Researcher: The surface this minibinder covers is a stretch of helices and neighbouring strands on the ParE toxin of a Chitinophaga type II toxin-antitoxin system, parDE.

The target sequence is: MSYTIAYQKVAIEEYELAIDWYAERSEQAAENLVIAIKEKLDLLRTEPDRYRKTYRQFREVALKKYPYSIVYFINEADKMVIITSIYHHKRSPLNKYKKK

The starting binder is: DEKEELKKIAKRIILRLELLFLSLDKEEAKKFIKKFKKAIKEFAGDPKKFVEVLAEESAKLFHDAYSEADDDNPVFEDGDLEKFFRSIIEKALQ

In silico complex, binder last:
């Protein structure tokens, strides 16, 4: 059984900031960031409940070698994984679970 | 020289959109990449037209994926999906 991946707007915006930061410094580091994200999303497509809830319905998984985590929740009824944040570990946690 | 500059711009746009590509199946992603490369070739000298075409095609591709969300799982509010892609693409050209 495979889940559909979708993103809240803020997650896409956070990704864009991260990718721009790495691309200005190292094109290879930016490409490797995408690979690290893809690796975790592929796991979430088949085992989205692998990572425990960290706050209410939200779960998170850290990326290898990057200071970011993917924050998400599962819509089991629609078989969807909703990515709510690509969260930089040094940001204020007050914004981590913000909607929209 | 000019050819290399266009390649850098195109790669930056692809990197910005790559997260969204990861939500697509392989066949949809291939179709989009093909359209993207065609748009670069056709509209490289017209940035406004390039943004318009690419934003419209991106919005069409993702419309069904995001139209299935319910009120408990908002991915995008009722709004212009094309405007959102336009903003992403325009920022990559700056």
């Amino acid at each position: 059984m495979s889940y559909t991946i979708a993103y809240q707007k803020v997650a896409i915006e956070e990704y864009e900031l991260a990718i721009d930061w790495y691309a200005e410094r190292s094109e290879q580091a930016a490409e490797n960031l995408v690979i690290a994200i893809k690796e975790k999303l592929d796991l979430l497509r088949t085992e989205p409940d692998r990572y425990r809830k960290t706050y209410r319905q939200f779960r998170e998984v850290a990326l290898k070698k990057y200071p970011y985590s993917i924050v998400y929740f599962i819509n089991e009824a629609d078989k969807m994984v909703i990515i709510t944040s690509i969260y930089h570990h040094k940001r204020s946690p007050l914004n981590k679970y913000k909607k929209k | 020289d000019e050819k290399e500059e266009l390649k850098k711009i195109a790669k930056r746009i692809i990197l910005r959109l790559e997260l969204l590509f990861l939500s697509l199946d392989k066949e949809e992603a291939k179709k989009f990449i093909k359209k993207f490369k065609k748009a670069i070739k056709e509209f490289a000298g017209d940035p406004k037209k390039f943004v318009e075409v690419l934003a419209e095609e991106s919005a069409k591709l993702f419309h069904d994926a995001y139209s299935e969300a319910d009120d408990d799982n908002p991915v995008f509010e009722d709004g212009d999906l094309e405007k959102f892609f336009r903003s992403i693409i325009e920022k990559a050209l700056q």

Modeller: Every structure and binding outcome here is a prediction drawn from a modelled interface, not a measurement. Each design is made from, and compared with, the best so far, called the template.

Researcher: In binder helix 1, E18 rests against target V34, and S23 against target I5 and Y7. Which direction does predicted affinity move with E18F and S23H?

Modeller: Sharply downward, so the template stays. No reliable binding pose emerges. The larger rings may crowd the interface, but neither substitution can be blamed alone.

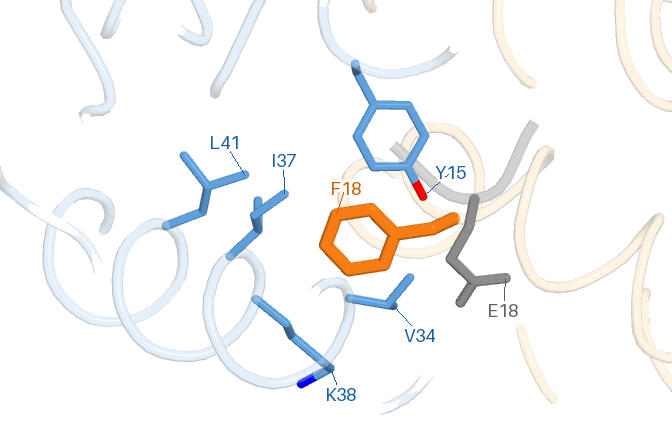
Binder E18F near target Y15, V34 and K38, with the old side chain gray, the new one orange and target residues blue. Each close-up shows one of several predicted models, with close polar atoms joined by dashes; the discussion ignores those that don't recur across predictions.

Researcher: Binder K91, in helix 4, has no lasting target contact. Is binding diminished with K91R?

Modeller: Yes, it is predicted to weaken, so lysine stays. The arginine forms a salt bridge with target D20, while binder K11 stops packing against target E27. The new bridge may not repay that disturbance.

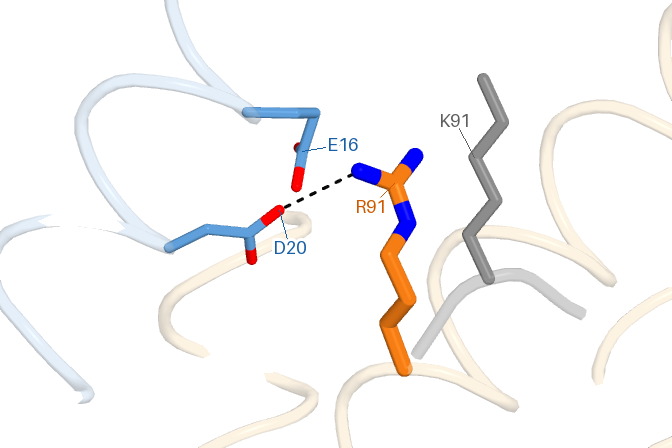
Binder K91R with target E16 and D20.

Researcher: Binder L22, in helix 1, lies against target K38 and L41 and has a backbone hydrogen bond to R45. Binder loop residue Y66 touches target A6. Is L22M with Y66V a help, a hindrance, or neither?

Modeller: Neither, in the prediction, and the template stands. M22 keeps the leucine's contacts, while V66 meets target I12 in a shifted pose. Binder L15 and E18 gain packing as L19 and S23 lose some, so the changes may cancel.

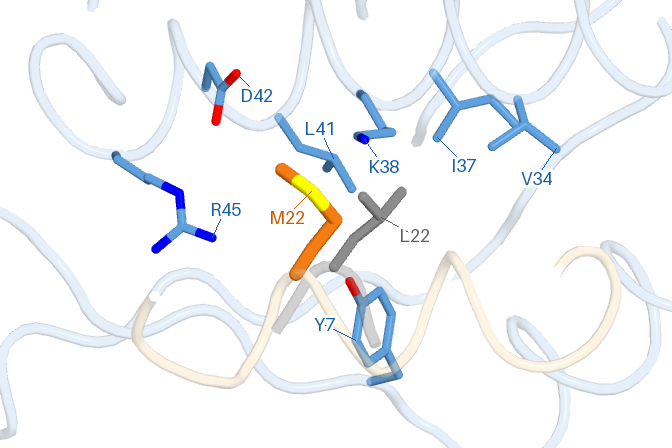
Binder L22M with target K38, L41 and R45.

Researcher: In helix 1, binder R16 touches target E16 and forms salt bridges with it and D20. Should R16E, with L22R at the contact with target K38 and L41, bind worse than the template?

Modeller: Yes, far worse by prediction, and both are dropped. The binder finds no convincing placement. Repulsion is plausible at either site, since glutamate would face acidic residues and arginine would approach target K38 and R45.

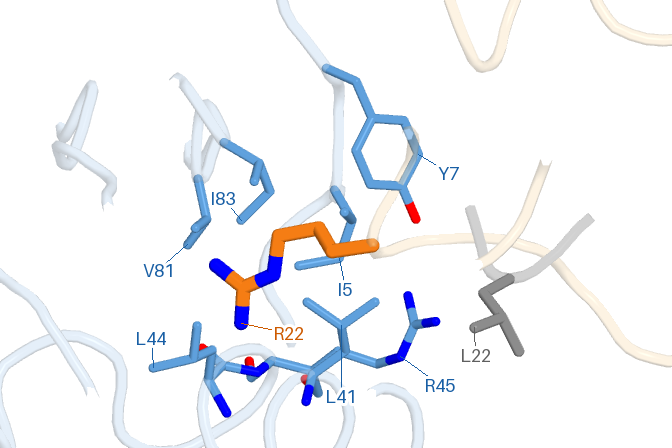
Binder L22R, laid onto the earlier pose, with target Y7, L41 and R45.

Researcher: Binder L19, in helix 1, nestles among target Y7, I12, Y15 and I37, with a backbone hydrogen bond to Y7. Binder loop residue E77 has no steady partner. Where does affinity go with L19A and E77R?

Modeller: Predicted affinity falls steeply, so neither is kept. The pose becomes uncertain. Alanine probably leaves a hydrophobic pocket underfilled, although E77R may contribute.

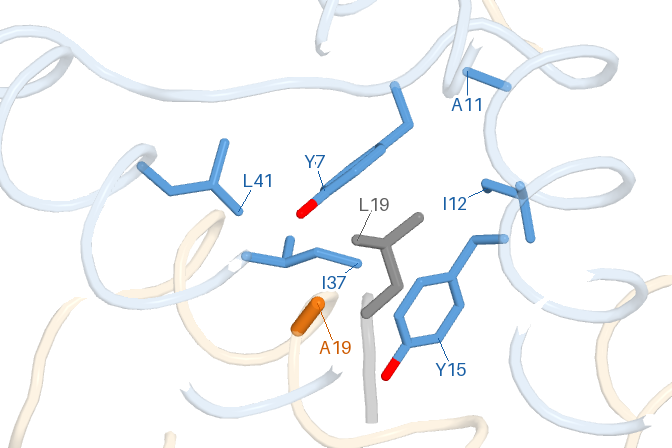
Binder L19A among target Y7, I12, Y15 and I37.

Researcher: Binder E57, in helix 3, makes no stable target contact, and Y66 still touches target A6. Is binding diminished with E57I and Y66V?

Modeller: No, predicted binding is enhanced, and this becomes the template. The pose shifts, placing V66 against target K9 and I12. Binder A65 and S67 form backbone-to-backbone hydrogen bonds with target Y7, and S67 touches target I82, while binder N73 leaves target F73. Pairing with the target strand may explain the gain. Y66V brought no improvement alongside L22M, however, so it cannot take sole credit.

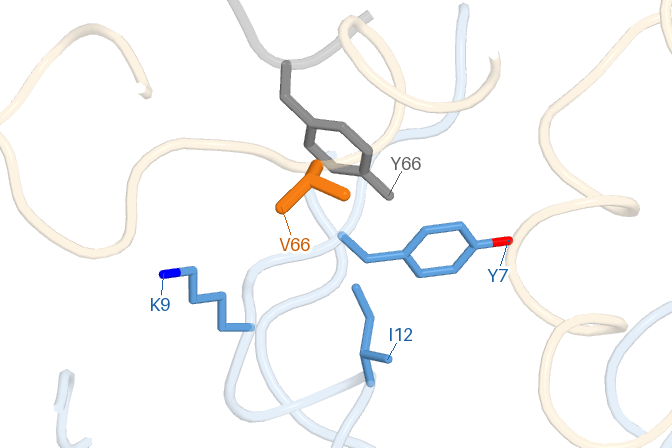
Binder Y66V, with the old binder laid onto the new pose, beside target Y7, K9 and I12.

Researcher: What is your verdict on E18V alone, where the binder's glutamate lies against target V34?

Modeller: A large predicted hindrance, so glutamate stays. No dependable pose remains. The V34 contact does not explain this, since valine should suit a hydrophobic neighbour. Glutamate's reach or charge may matter, with target K38 nearby.

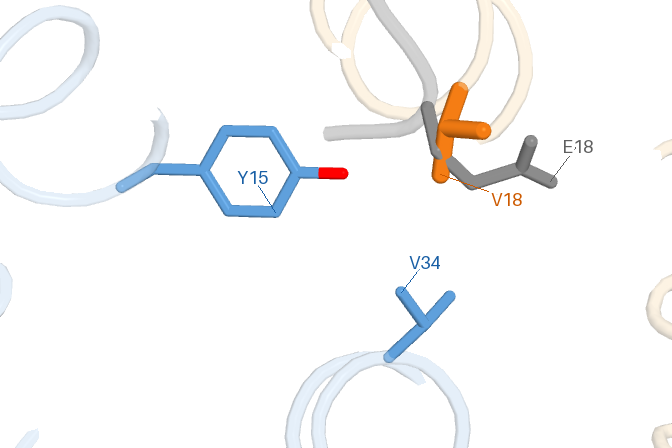
Binder E18V with target Y15 and V34.

Researcher: Binder K11, in helix 1, forms salt bridges with target E27 and E31. Should K11M, together with E18N beside target V34, bind worse than the template?

Modeller: Yes, it is expected to bind far worse and is set aside. Its placement is unresolved. Methionine cannot form those bridges, and asparagine is shorter than glutamate and neutral, so either could be responsible.

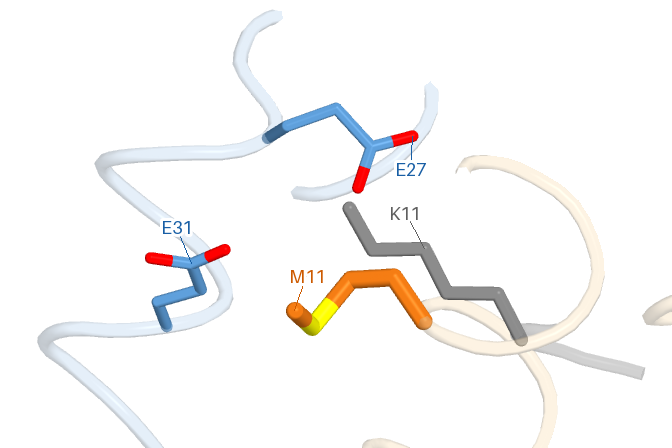
Binder K11M with target E27 and E31.

Researcher: Binder loop residue D70 now lies against target K99. Which way does affinity move with D70R?

Modeller: Far downward in the prediction, leaving the template unchanged. There is no trustworthy pose to inspect, but swapping a negative charge for a positive one beside a lysine could cause repulsion.

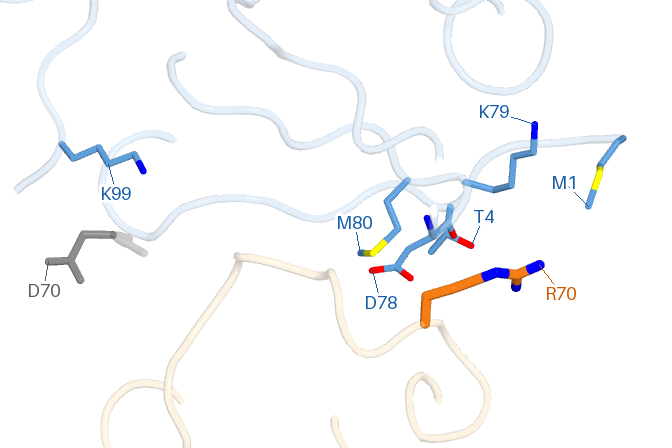
Binder D70R, laid onto the earlier pose, with target D78, K79 and K99.

Researcher: Binder R16 still pairs with target E16 and D20. Does R16K diminish binding?

Modeller: No, modelled binding improves, and R16K joins the template. Lysine keeps the packing and both salt bridges, while binder R12 gains a bridge to target D20. The smaller positive group may leave room for its neighbour to share this acidic patch.

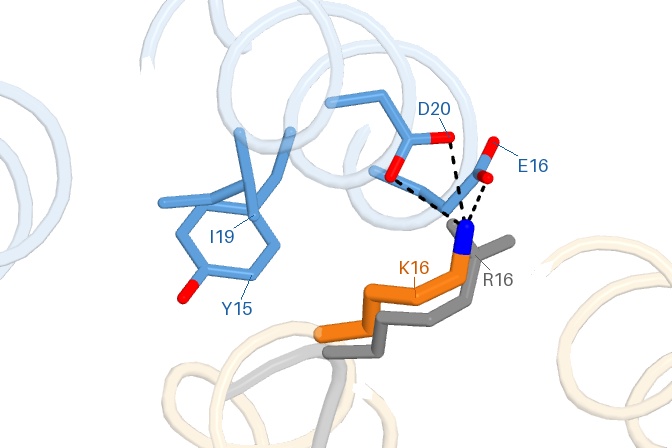
Binder R16K with target Y15, E16, I19 and D20.

Researcher: Binder L19 sits against target Y7, I12 and Y15, while D64, in helix 3, only grazes target A6. Do L19W and D64M help, hinder, or neither?

Modeller: They hinder predicted binding greatly and are discarded. The binder has no well-defined pose. Tryptophan may be too bulky for the pocket, though its effect cannot be separated from that of D64M.

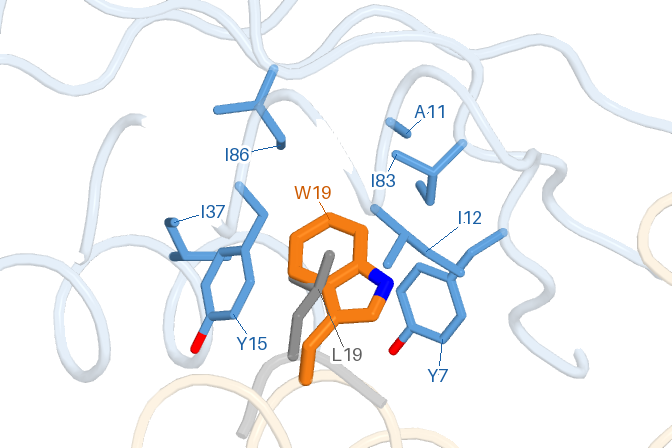
Binder L19W among target Y7, I12, Y15 and I37.

Researcher: In the binder loop, D70 now just brushes target Q8, and D72 rests on target K99. Should D70K with D72I bind worse than the template?

Modeller: Yes, much worse by prediction, so both aspartates stay. No clear pose emerges. As with D70R, the loop becomes less negative, which may suit the area around target K99 poorly.

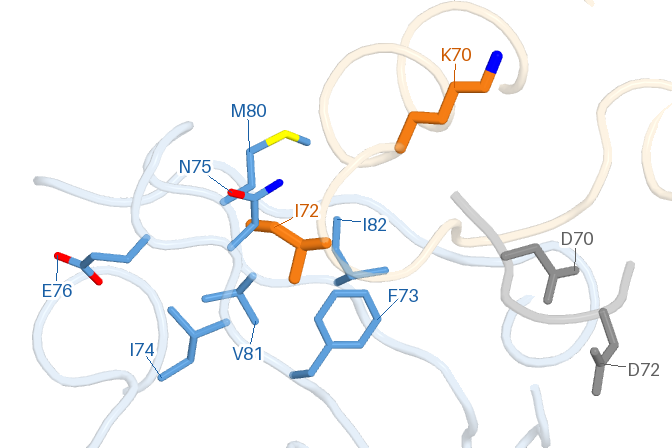
Binder D72I and D70K, laid onto the earlier pose, with target F73, N75, M80 and I82.

Researcher: Binder loop residue S67 pairs its backbone with target Y7 and touches I82. In which direction does affinity move with S67V plus L19I, in the pocket of target Y7, I12 and Y15?

Modeller: Upward, the prediction says, making this the template. Both positions keep their hydrogen bonds to target Y7. Binder I19 touches target Y7, Y15 and L41, and V67 touches target Q8. Binder L15 gains packing on target E31 and V34, and binder R12 replaces K11 in bridging target E27, though binder L22 and S23 each give up a contact. The branched side chains may seat the binder better, but neither is tested alone.

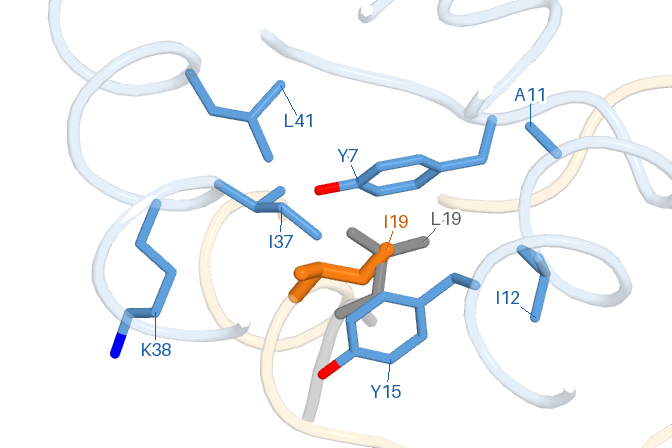
Binder L19I among target Y7, I12, Y15 and L41.

Researcher: Binder E18 now touches target V34 and forms a salt bridge with K38, while binder K91 bridges to target E16. Is binding diminished with E18Y and K91Q?

Modeller: Yes, greatly diminished in the model, so neither carries forward. Y18 retains only target V34, and Q91 has no steady contact. Binder R12 and K16 also lose their bridges to target E27 and E16, respectively. The lost charge pairing probably outweighs the contacts gained elsewhere.

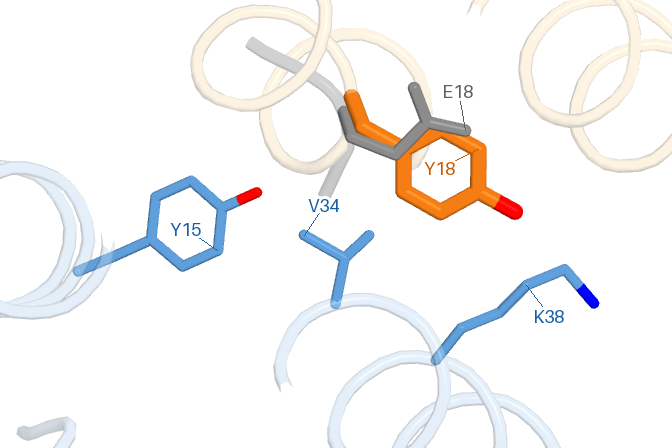
Binder E18Y with target Y15, V34 and K38.

Researcher: Binder L22 lies against target K38 and L41, and A65, in helix 3, pairs its backbone with target Y7. What is your verdict on L22M with A65V?

Modeller: Neither help nor hindrance is predicted, so the template stays. The old contacts persist. M22 adds target D42 and a backbone hydrogen bond to R45, and V65 adds packing against target Y7. Both sites seem to tolerate these hydrophobic replacements, but extra contacts need not raise predicted affinity.

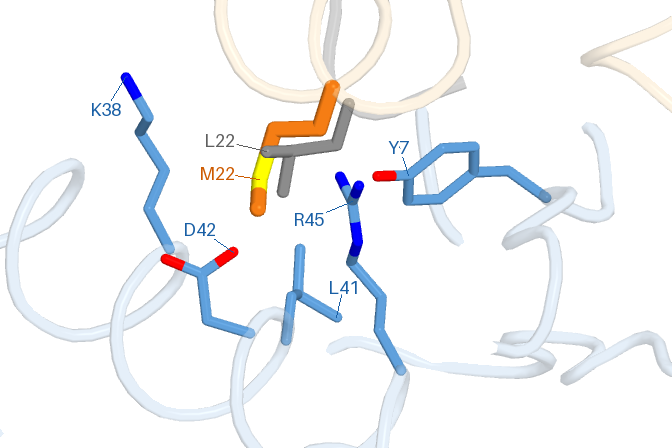
Binder L22M with target K38, L41, D42 and R45.

Researcher: Binder loop residue F76 leans on target K9, and K91 pairs with target E16. Should F76Y with K91Y bind worse than the template?

Modeller: Yes, the prediction is far worse, and both are dropped. Neither tyrosine holds a target contact, and binder K16 also loses its bridge to target E16. Leaving that glutamate without these partners may be costly, as may losing the phenylalanine's packing.

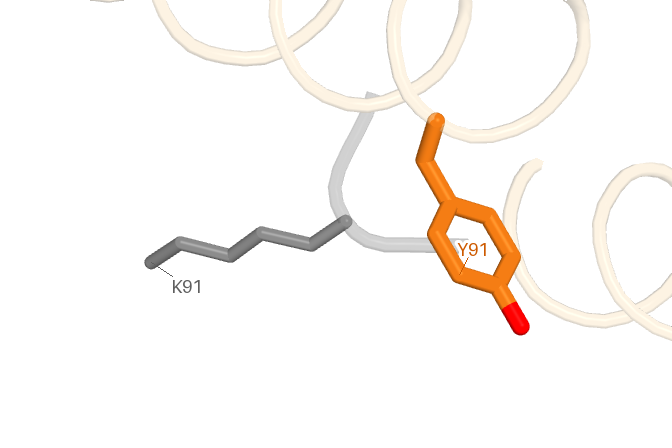
Binder K91Y, with the old binder laid onto the new pose and no target residue near enough to draw.

Researcher: In helix 1, binder K11 bridges to target E31. Binder L15 touches target I19, A30, E31 and V34, with a backbone hydrogen bond to Y15. Which way does affinity move with K11I and L15T?

Modeller: Steeply downward, as computed, so the template holds. The binder cannot be placed with confidence. Small, polar threonine probably covers that largely hydrophobic patch poorly, and isoleucine cannot form a salt bridge. Their separate shares are unknown.

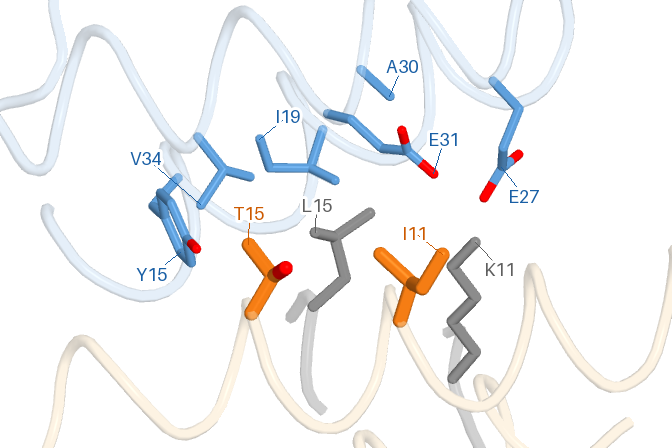
Binder L15T and K11I with target I19, A30, E31 and V34.

Researcher: Which design comes out best overall?

Modeller: The one carrying R16K, L19I, E57I, Y66V and S67V. It is predicted to bind far better than the start, and its interface is modelled with confidence.

Its sequence is: DEKEELKKIAKRIILKLEILFLSLDKEEAKKFIKKFKKAIKEFAGDPKKFVEVLAEISAKLFHDAVVEADDDNPVFEDGDLEKFFRSIIEKALQ

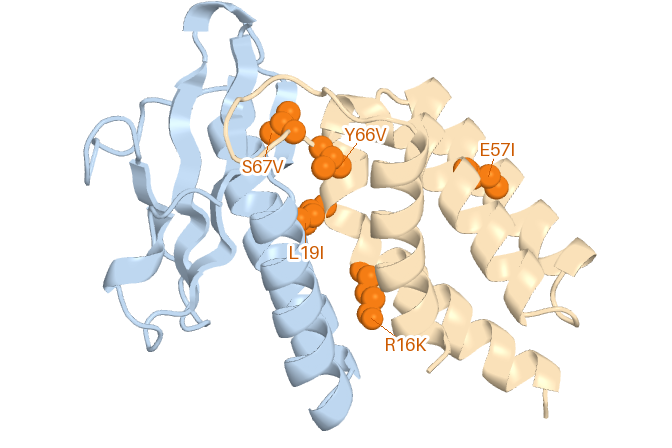
The whole final complex, with the target pale blue, the binder pale orange and side chains that differ from the start as orange spheres.

Researcher: What does this target want from a binder?

Modeller: The predictions favor a helix with medium-sized hydrophobic side chains at binder positions 15, 19, 20 and 22, covering target Y7, I12, Y15, V34 and L41. Leucine or isoleucine suits position 19, and leucine or methionine suits 22. Beside that helix, binder positions 65 and 67 pair their backbones with target Y7, while binder V66, F76 and F84 cover target K9 and I12.

Around this core, they favor complementary charges. Binder K11, R12, K16 and K91 face target E16, D20, E27 and E31, with lysine preferred over arginine at 16 and 91. Binder position 18 favors glutamate, next to target V34 and K38, and the loop favors aspartate at 70 and possibly 72.

They argue against replacing binder E18 or making position 70 positive. With less certainty, because those substitutions come in pairs, they also disfavor a tiny or bulky residue at 19, a small polar one at 15, a negative charge at 16, a positive one at 22, and removing the charge at 11 or 91.